Q: The target is a Bacteroidota cAMP-binding domain, from CRP or a regulatory subunit of cAMP-dependent protein kinases: MRIIDYLKSLYPINDEVEFFFAKMAETKSYSKGEIIFSPDSYLRHVYFIESGFTRIYYNKGDRDVTHYFFGPDTFGTGIESLFYQKPSVFGFQALSDTVVMAIPFLAIKELAETNITMNHIIQKILLDSLISFSRRFYNMQFETASERYQSLMLENPALFQQATLGHIASYLGVSQQTLSVIRGLK

The starting design is a 66-residue minibinder: MEEAMRIVRHIERDLEGFKQLIKELSGNEDYEGFDDVDESLLYDLEFLLAFLLVLLKNQQQMEQQQ

Here is the predicted structure of the unmutated complex.
Amino acid sequence: MRIIDYLKSLYPINDEVEFFFAKMAETKSYSKGEIIFSPDSYLRHVYFIESGFTRIYYNKGDRDVTHYFFGPDTFGTGIESLFYQKPSVFGFQALSDTVVMAIPFLAIKELAETNITMNHIIQKILLDSLISFSRRFYNMQFETASERYQSLMLENPALFQQATLGHIASYLGVSQQTLSVIRGLK
Amino acid sequence: MEEAMRIVRHIERDLEGFKQLIKELSGNEDYEGFDDVDESLLYDLEFLLAFLLVLLKNQQQMEQQQ
Repeated sequence: MRIIDYLKSLYPINDEVEFFFAKMAETKSYSKGEIIFSPDSYLRHVYFIESGFTRIYYNKGDRDVTHYFFGPDTFGTGIESLFYQKPSVFGFQALSDTVVMAIPFLAIKELAETNITMNHIIQKILLDSLISFSRRFYNMQFETASERYQSLMLENPALFQQATLGHIASYLGVSQQTLSVIRGLK
Repeated sequence: MEEAMRIVRHIERDLEGFKQLIKELSGNEDYEGFDDVDESLLYDLEFLLAFLLVLLKNQQQMEQQQ
């Protein structure tokens, strides 16, 4: 979905907000496997995914661990790096051909401080993100690996065409061997 | 506003419970649910929650200036 159409679906927007995104948002395209930003990068943008699939990942020793998957109509970034100007622990990678809108974070924050419409829009986006992340914690805490697999398949069936078994297994907190057993059992 | 604050309070309670669980499990080598209990998930949630609370306070201030 185009970012402007997405924002209009959340809250009535005015000309100032519409102009802000027209001026400040930059379209970027990535091929499957491309790195949008690498670990240790200093981040200044949030990324809205208009099309394609992505992951946020980190390295643990020699292992690559998927932290989140982000599909169309979601925002991704390294939040701590944006606010504290620290190098990001996370990398961000396209899992398919992907189109994002990159928007300067400080510009968003500044407009939201003085524009009530932008303030409400960011509240809606943050609420949706909080609910999604809270559900991930709930699943980690209370679901078995098989249940987490089924929940992911139900919520994001298209992801299974885009991500590798290794990406999915690390996201679910299991080995690829365990994931193959879970998929075989159904 | 009222719905937003209800969701915020619910998430705050879940986050506190989850912080305690992660603290207990991070010290336990027998925990195998995830390869790592990732503190970055906690930081993301805490940060999004703090930012939302700031926005709610700013909204009240802007509405009072009317």

Where does it sit?

A: Its second helix lies along a hydrophobic surface that includes the target's Phe83, Leu126, Leu130, Phe133 and Phe137, with the first helix alongside. Acidic binder residues meet the target's Lys60 and Arg63. All structures and binding effects here come from computation, with nothing measured. Each round is compared with the template, the best design so far.

Q: Is binding preserved with Leu48 to Glu and Leu56 to Pro?

A: No, predicted binding is greatly reduced, and the template stays. Binder Leu48 rests against the target's Ile79, Leu130 and Phe133, and binder Leu56 against target Gln123. The variant cannot be placed reliably. Burying a charge and putting proline in a helix could each be responsible.

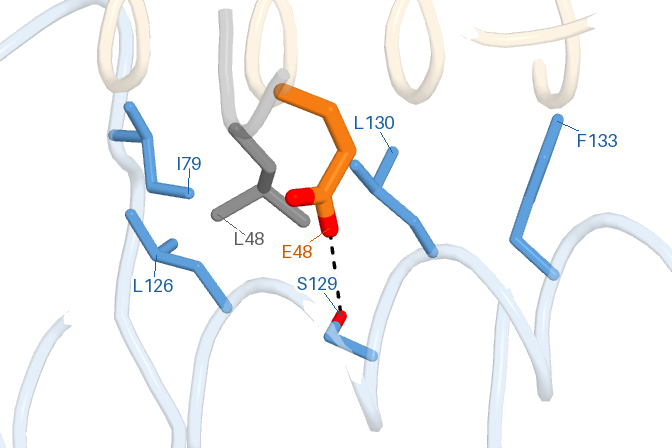
Leu48 to Glu near target Ile79, Leu130 and Phe133, with the old side chain gray, the new one orange and target residues blue. Only one of the repeated predictions is pictured each time, with dashes for its possible hydrogen bonds; the description keeps to bonds found in a majority of the models.

Q: Would Phe47 to Gly strengthen the binder's grip?

A: Yes, the modelled grip strengthens, and this becomes the template. The phenylalanine leans on target Tyr84, whereas glycine only grazes target Ile79 and Glu80. Binder Tyr43 gains contact with target Glu80 and Val89, so removing the ring may let the helix settle better.

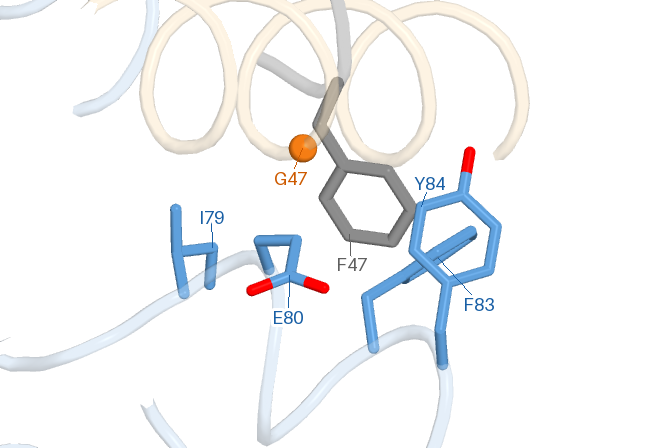
Phe47 to Gly beside target Ile79, Glu80, Phe83 and Tyr84.

Q: Is binding lost with Leu45 to Met and Leu48 to Met?

A: No, a gain is predicted, and both edits carry forward. Position 45 keeps the target's Phe133 and Phe137 and adds its Leu130 and Ser134. Position 48 trades target Ile79 for Leu126 and Phe133. Flexible, unbranched methionine may follow this surface better, though neither edit is tested alone.

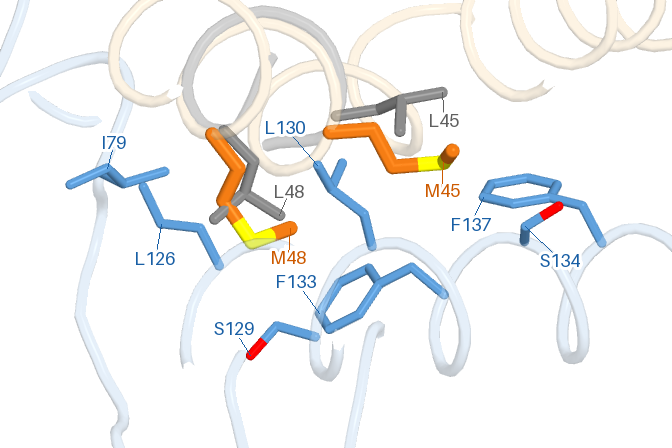
Leu45 to Met and Leu48 to Met among target Leu126, Leu130, Phe133 and Phe137.

Q: Is binding better after Asp38 to Tyr, or not?

A: Not better; it's about unchanged in the prediction, so the template stays. The aspartate just brushes target Tyr58. Tyrosine lies against target Phe137 and Met140 and hydrogen-bonds to the target backbone at Met140 and Gln141. However, binder Asp35 and Asp36 lose backbone hydrogen bonds to target Lys60, which may cancel the benefit.

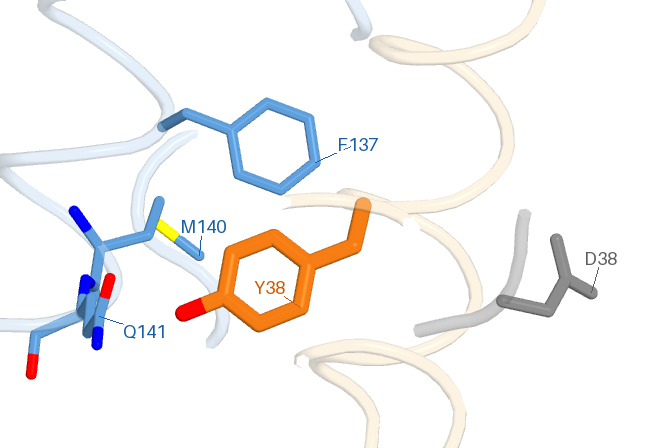
Asp38 to Tyr near target Phe137, Met140 and Gln141, with the old binder laid onto the new pose.

Q: Is binding preserved with Glu32 to His, Met48 to Phe and Asn58 to Gln?

A: No, computed binding is reduced, and the edits are dropped. Position 32 loses its faint target contacts, while position 58 still meets target Glu113. Binder Phe48 keeps methionine's partners and adds target Ile79, but binder Met45 loses target Ser134. The rigid ring may crowd this patch, although the contacts don't establish a cause.

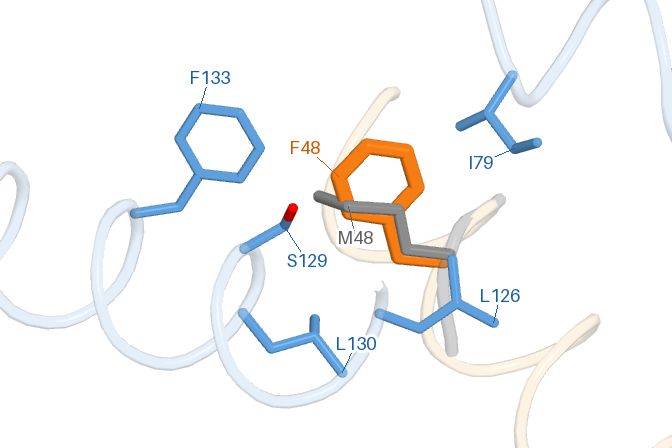
Met48 to Phe among target Ile79, Leu126, Leu130 and Phe133.

Q: Would Leu41 to Tyr with Met48 to Val tighten the grip?

A: No, the predicted grip weakens, and the template stands. Tyrosine adds target Met140 but loses leucine's backbone hydrogen bond to target His67. Valine keeps target Leu126 and Leu130 without reaching Ser129 or Phe133. It is short and poorly suited to helices, which may matter, but either edit could be at fault.

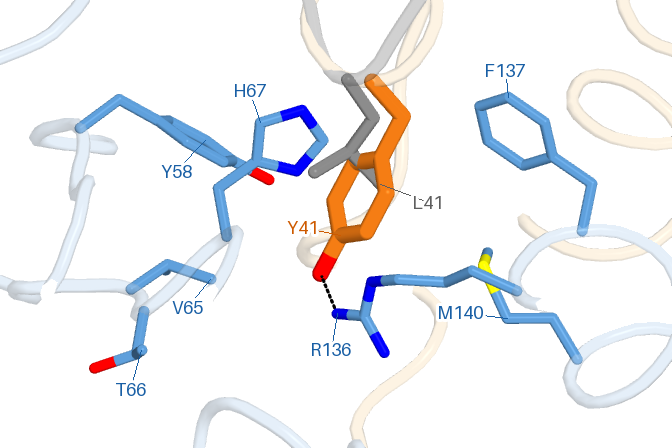
Leu41 to Tyr near target Tyr58, His67, Phe137 and Met140.

Q: Is binding lost with Asp14 to Phe, Val37 to Ile and Gln59 to Asn?

A: Yes, modelled binding declines, so none is kept. Position 14 exchanges hydrogen bonds to target Ser134 and Tyr138 for packing against Ser134 and Phe137. Position 37 loosens from target Met140. The shorter amide at 59 leaves target Ile116 and Gln123 and hydrogen-bonds to His120. Any of these shifts could contribute.

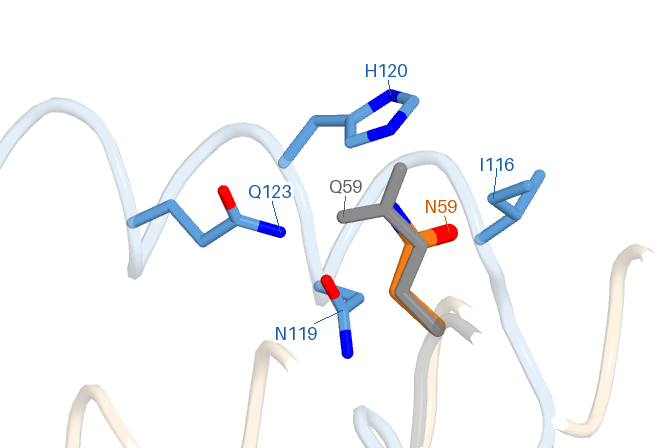
Gln59 to Asn beside target Ile116, His120 and Gln123.

Q: Is binding better after Phe18 to Ile, Phe34 to Glu and Asp38 to Tyr, or not?

A: Better, yes, by a large predicted margin, and all three enter the template. Position 18 keeps only target Phe137, position 34 keeps target Met140 but leaves Arg148, and the new tyrosine covers both Phe137 and Met140. Binder Ile7 gains target Ile131, and binder His10 hydrogen-bonds to target Ser134. The tyrosine alone makes little difference, so the gain seems to need at least one other edit, perhaps because removing a ring lets the helices reseat.

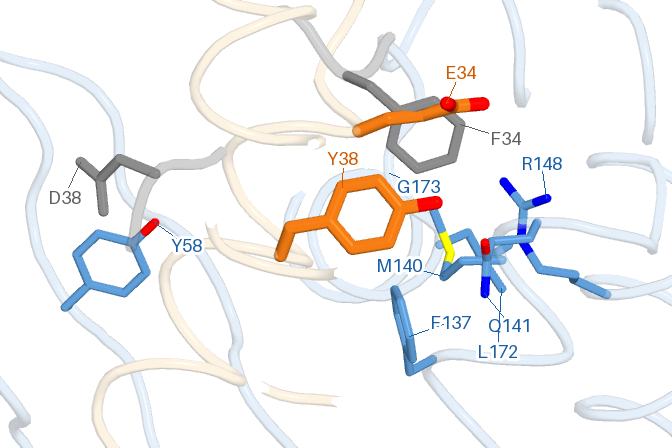
Phe34 to Glu and Asp38 to Tyr near target Phe137, Met140 and Arg148.

Q: Is binding preserved with Glu32 to His alone?

A: Yes, it's essentially preserved in the model, and the template stays. Glutamate hydrogen-bonds to target Thr178, while histidine finds no lasting partner. That bond appears to be worth little.

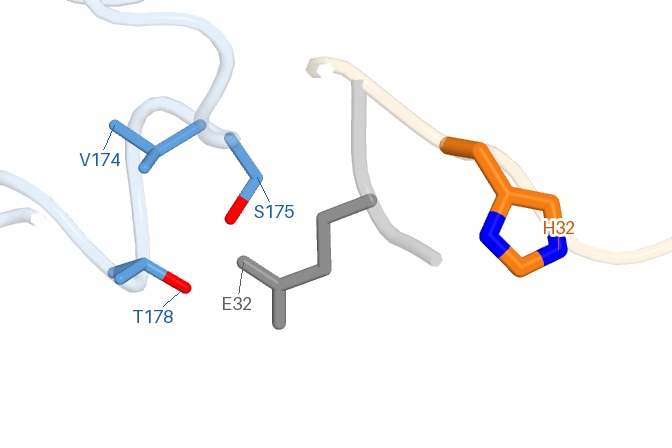
Glu32 to His near target Val174, Ser175 and Thr178.

Q: Would Asp14 to Gly, Asp36 to Pro and Phe51 to His strengthen the grip?

A: No, the computed grip is far weaker, and the edits are discarded. Glycine gives up target Ser134 and Phe137. Proline loses the salt bridges to target Lys60 and Arg63. Histidine stays against target Phe83, Phe105 and Leu126 but loses Ile79 and Ile122, and puts a polar ring in an oily pocket. Each is a plausible cost, and their shares can't be separated.

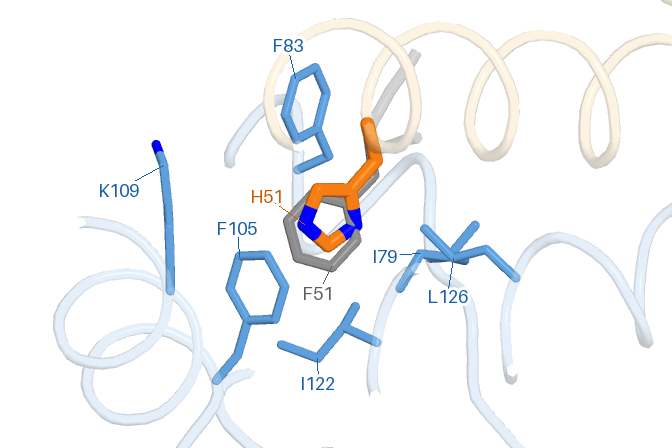
Phe51 to His among target Ile79, Phe83, Phe105, Ile122 and Leu126.

Q: Is binding lost with Met45 to His?

A: Yes, it's expected to decline, so methionine stays. Methionine spans target Leu130 and Phe133, while histidine reaches only Phe133 and probably suits this nonpolar surface less well. Binder Glu46 also ends up near target Glu80, where the like charges may repel.

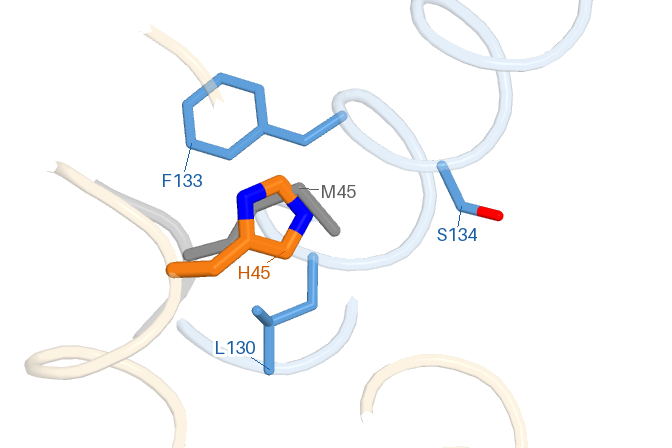
Met45 to His beside target Leu130, Phe133 and Ser134.

Q: Is binding better after Asp14 to Leu and Gly17 to Phe, or not?

A: It's predicted to be worse, and neither is kept. Leucine touches target Ser134 and Phe137 but lacks aspartate's hydrogen bond to Ser134. Phenylalanine lies against target Phe137 and Phe142, where glycine makes hardly any contact. Binder Ile7 and His10 lose target Ile131 and Ser134 respectively, suggesting that the added bulk shifts the first helix.

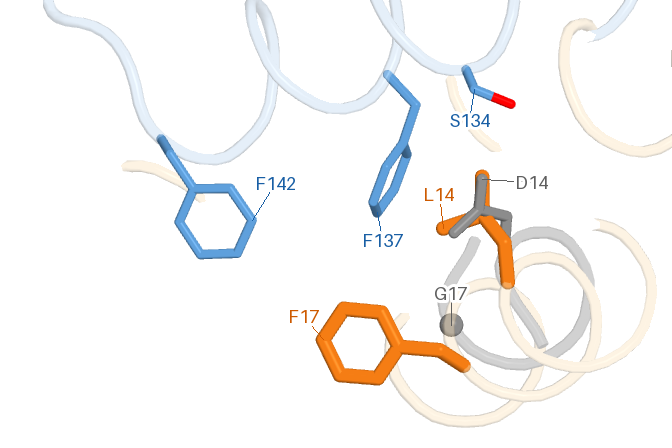
Asp14 to Leu and Gly17 to Phe near target Ser134, Phe137 and Phe142.

Q: Is binding preserved in the Glu39 to Asp variant?

A: Yes, predicted binding is essentially preserved, and the template is unchanged. Both acids form a salt bridge with target Lys60, so the shorter reach seems sufficient.

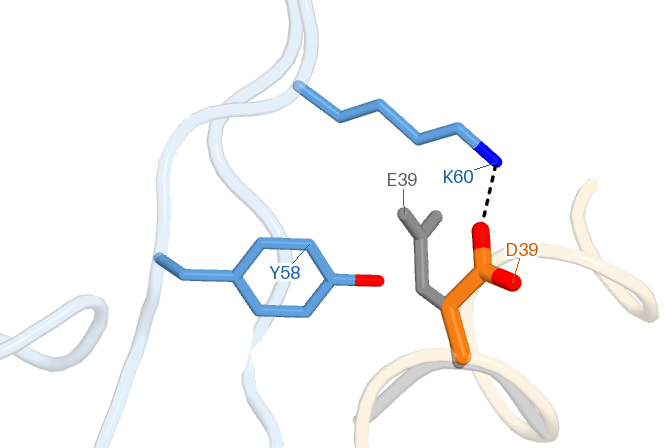
Glu39 to Asp beside target Tyr58 and Lys60.

Q: Would Asp14 to Tyr strengthen the hold on the target?

A: No, the modelled hold weakens sharply, so aspartate stays. Tyrosine still meets target Phe137 and now hydrogen-bonds to the backbone of target Ser134. But binder Ile7, His10 and Leu21 lose target Ile131, Ser134 and Phe137 respectively. This single edit suggests that a small polar side chain helps seat the first helix, consistent with the phenylalanine, glycine and leucine variants.

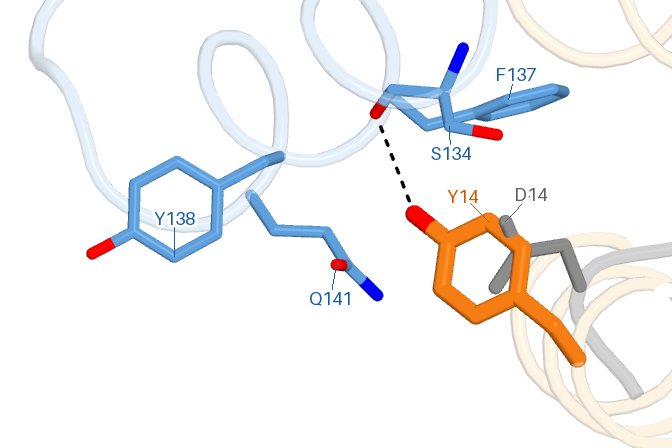
Asp14 to Tyr near target Ser134, Phe137 and Tyr138.

Q: Is binding lost with Asp35 to Val?

A: No, computed binding improves, and this becomes the template. Aspartate forms a salt bridge with target Lys60, which valine only skims. Binder Glu32 moves from target Thr178 to Arg63, and binder Tyr43 gains a hydrogen bond to the backbone of target Val89. Exposed salt bridges often add little, so these indirect changes may outweigh the loss.

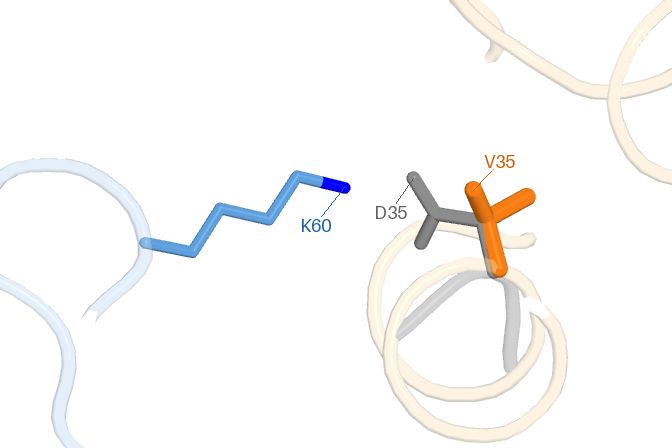
Asp35 to Val beside target Lys60.

Q: Is binding better after Ile18 to Met, or not?

A: Not better; the prediction is about the same, and isoleucine stays. Both side chains rest on target Phe137, which seems to accept either.

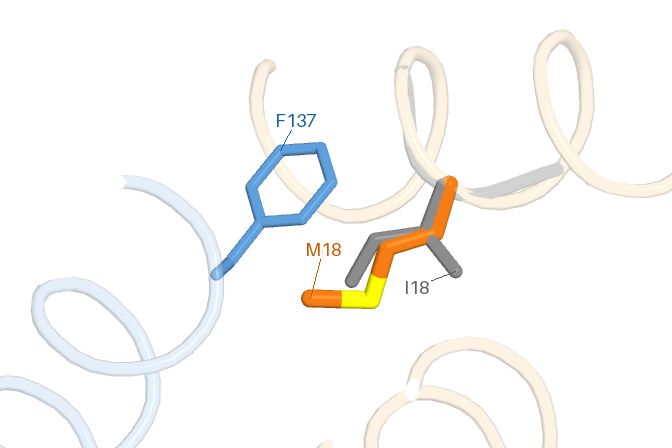
Ile18 to Met beside target Phe137.

Q: Which design ranks best overall?

A: The one carrying Phe18 to Ile, Phe34 to Glu, Asp35 to Val, Asp38 to Tyr, Leu45 to Met, Phe47 to Gly and Leu48 to Met. It is predicted to bind far better than the start, with a confidently modelled interface.

Its sequence is: MEEAMRIVRHIERDLEGIKQLIKELSGNEDYEGEVDVYESLLYDMEGMLAFLLVLLKNQQQMEQQQ

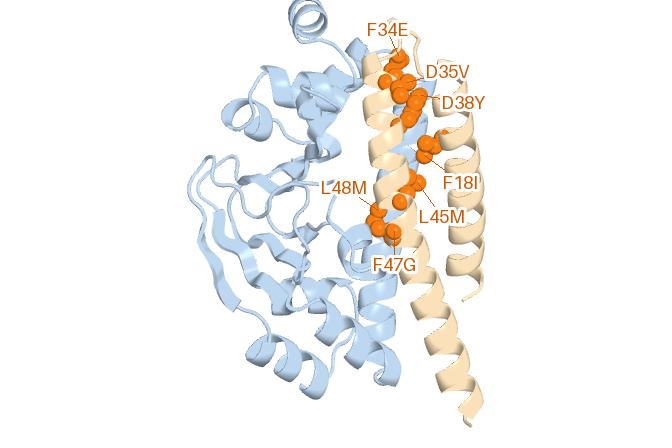
The whole final complex, with the target pale blue, the binder pale orange and side chains that differ from the start as orange spheres.

Q: What does this target want from a binder?

A: The predictions favor a hydrophobic centre. Flexible methionines at binder positions 45 and 48 cover target Leu130 and Phe133, binder Phe51 fills the pocket by target Phe83 and Phe105, and glycine does better than phenylalanine at binder position 47. Around target Phe137 and Met140, they favor binder Ile18, Glu34 and Tyr38 as a set, with methionine also tolerated at 18.

They also favor well-placed polar groups, most clearly binder Asp14 against target Ser134. The best design keeps acids at 36 and 39 facing target Lys60, though valine outranks aspartate at binder position 35.

On the binder, the predictions argue against tyrosine at 14 and histidine at 45. With less certainty, because the edits come in groups, they disfavor phenylalanine, leucine or glycine at 14, a charged, aromatic or short branched residue at 48, histidine at 51, and proline in the second helix.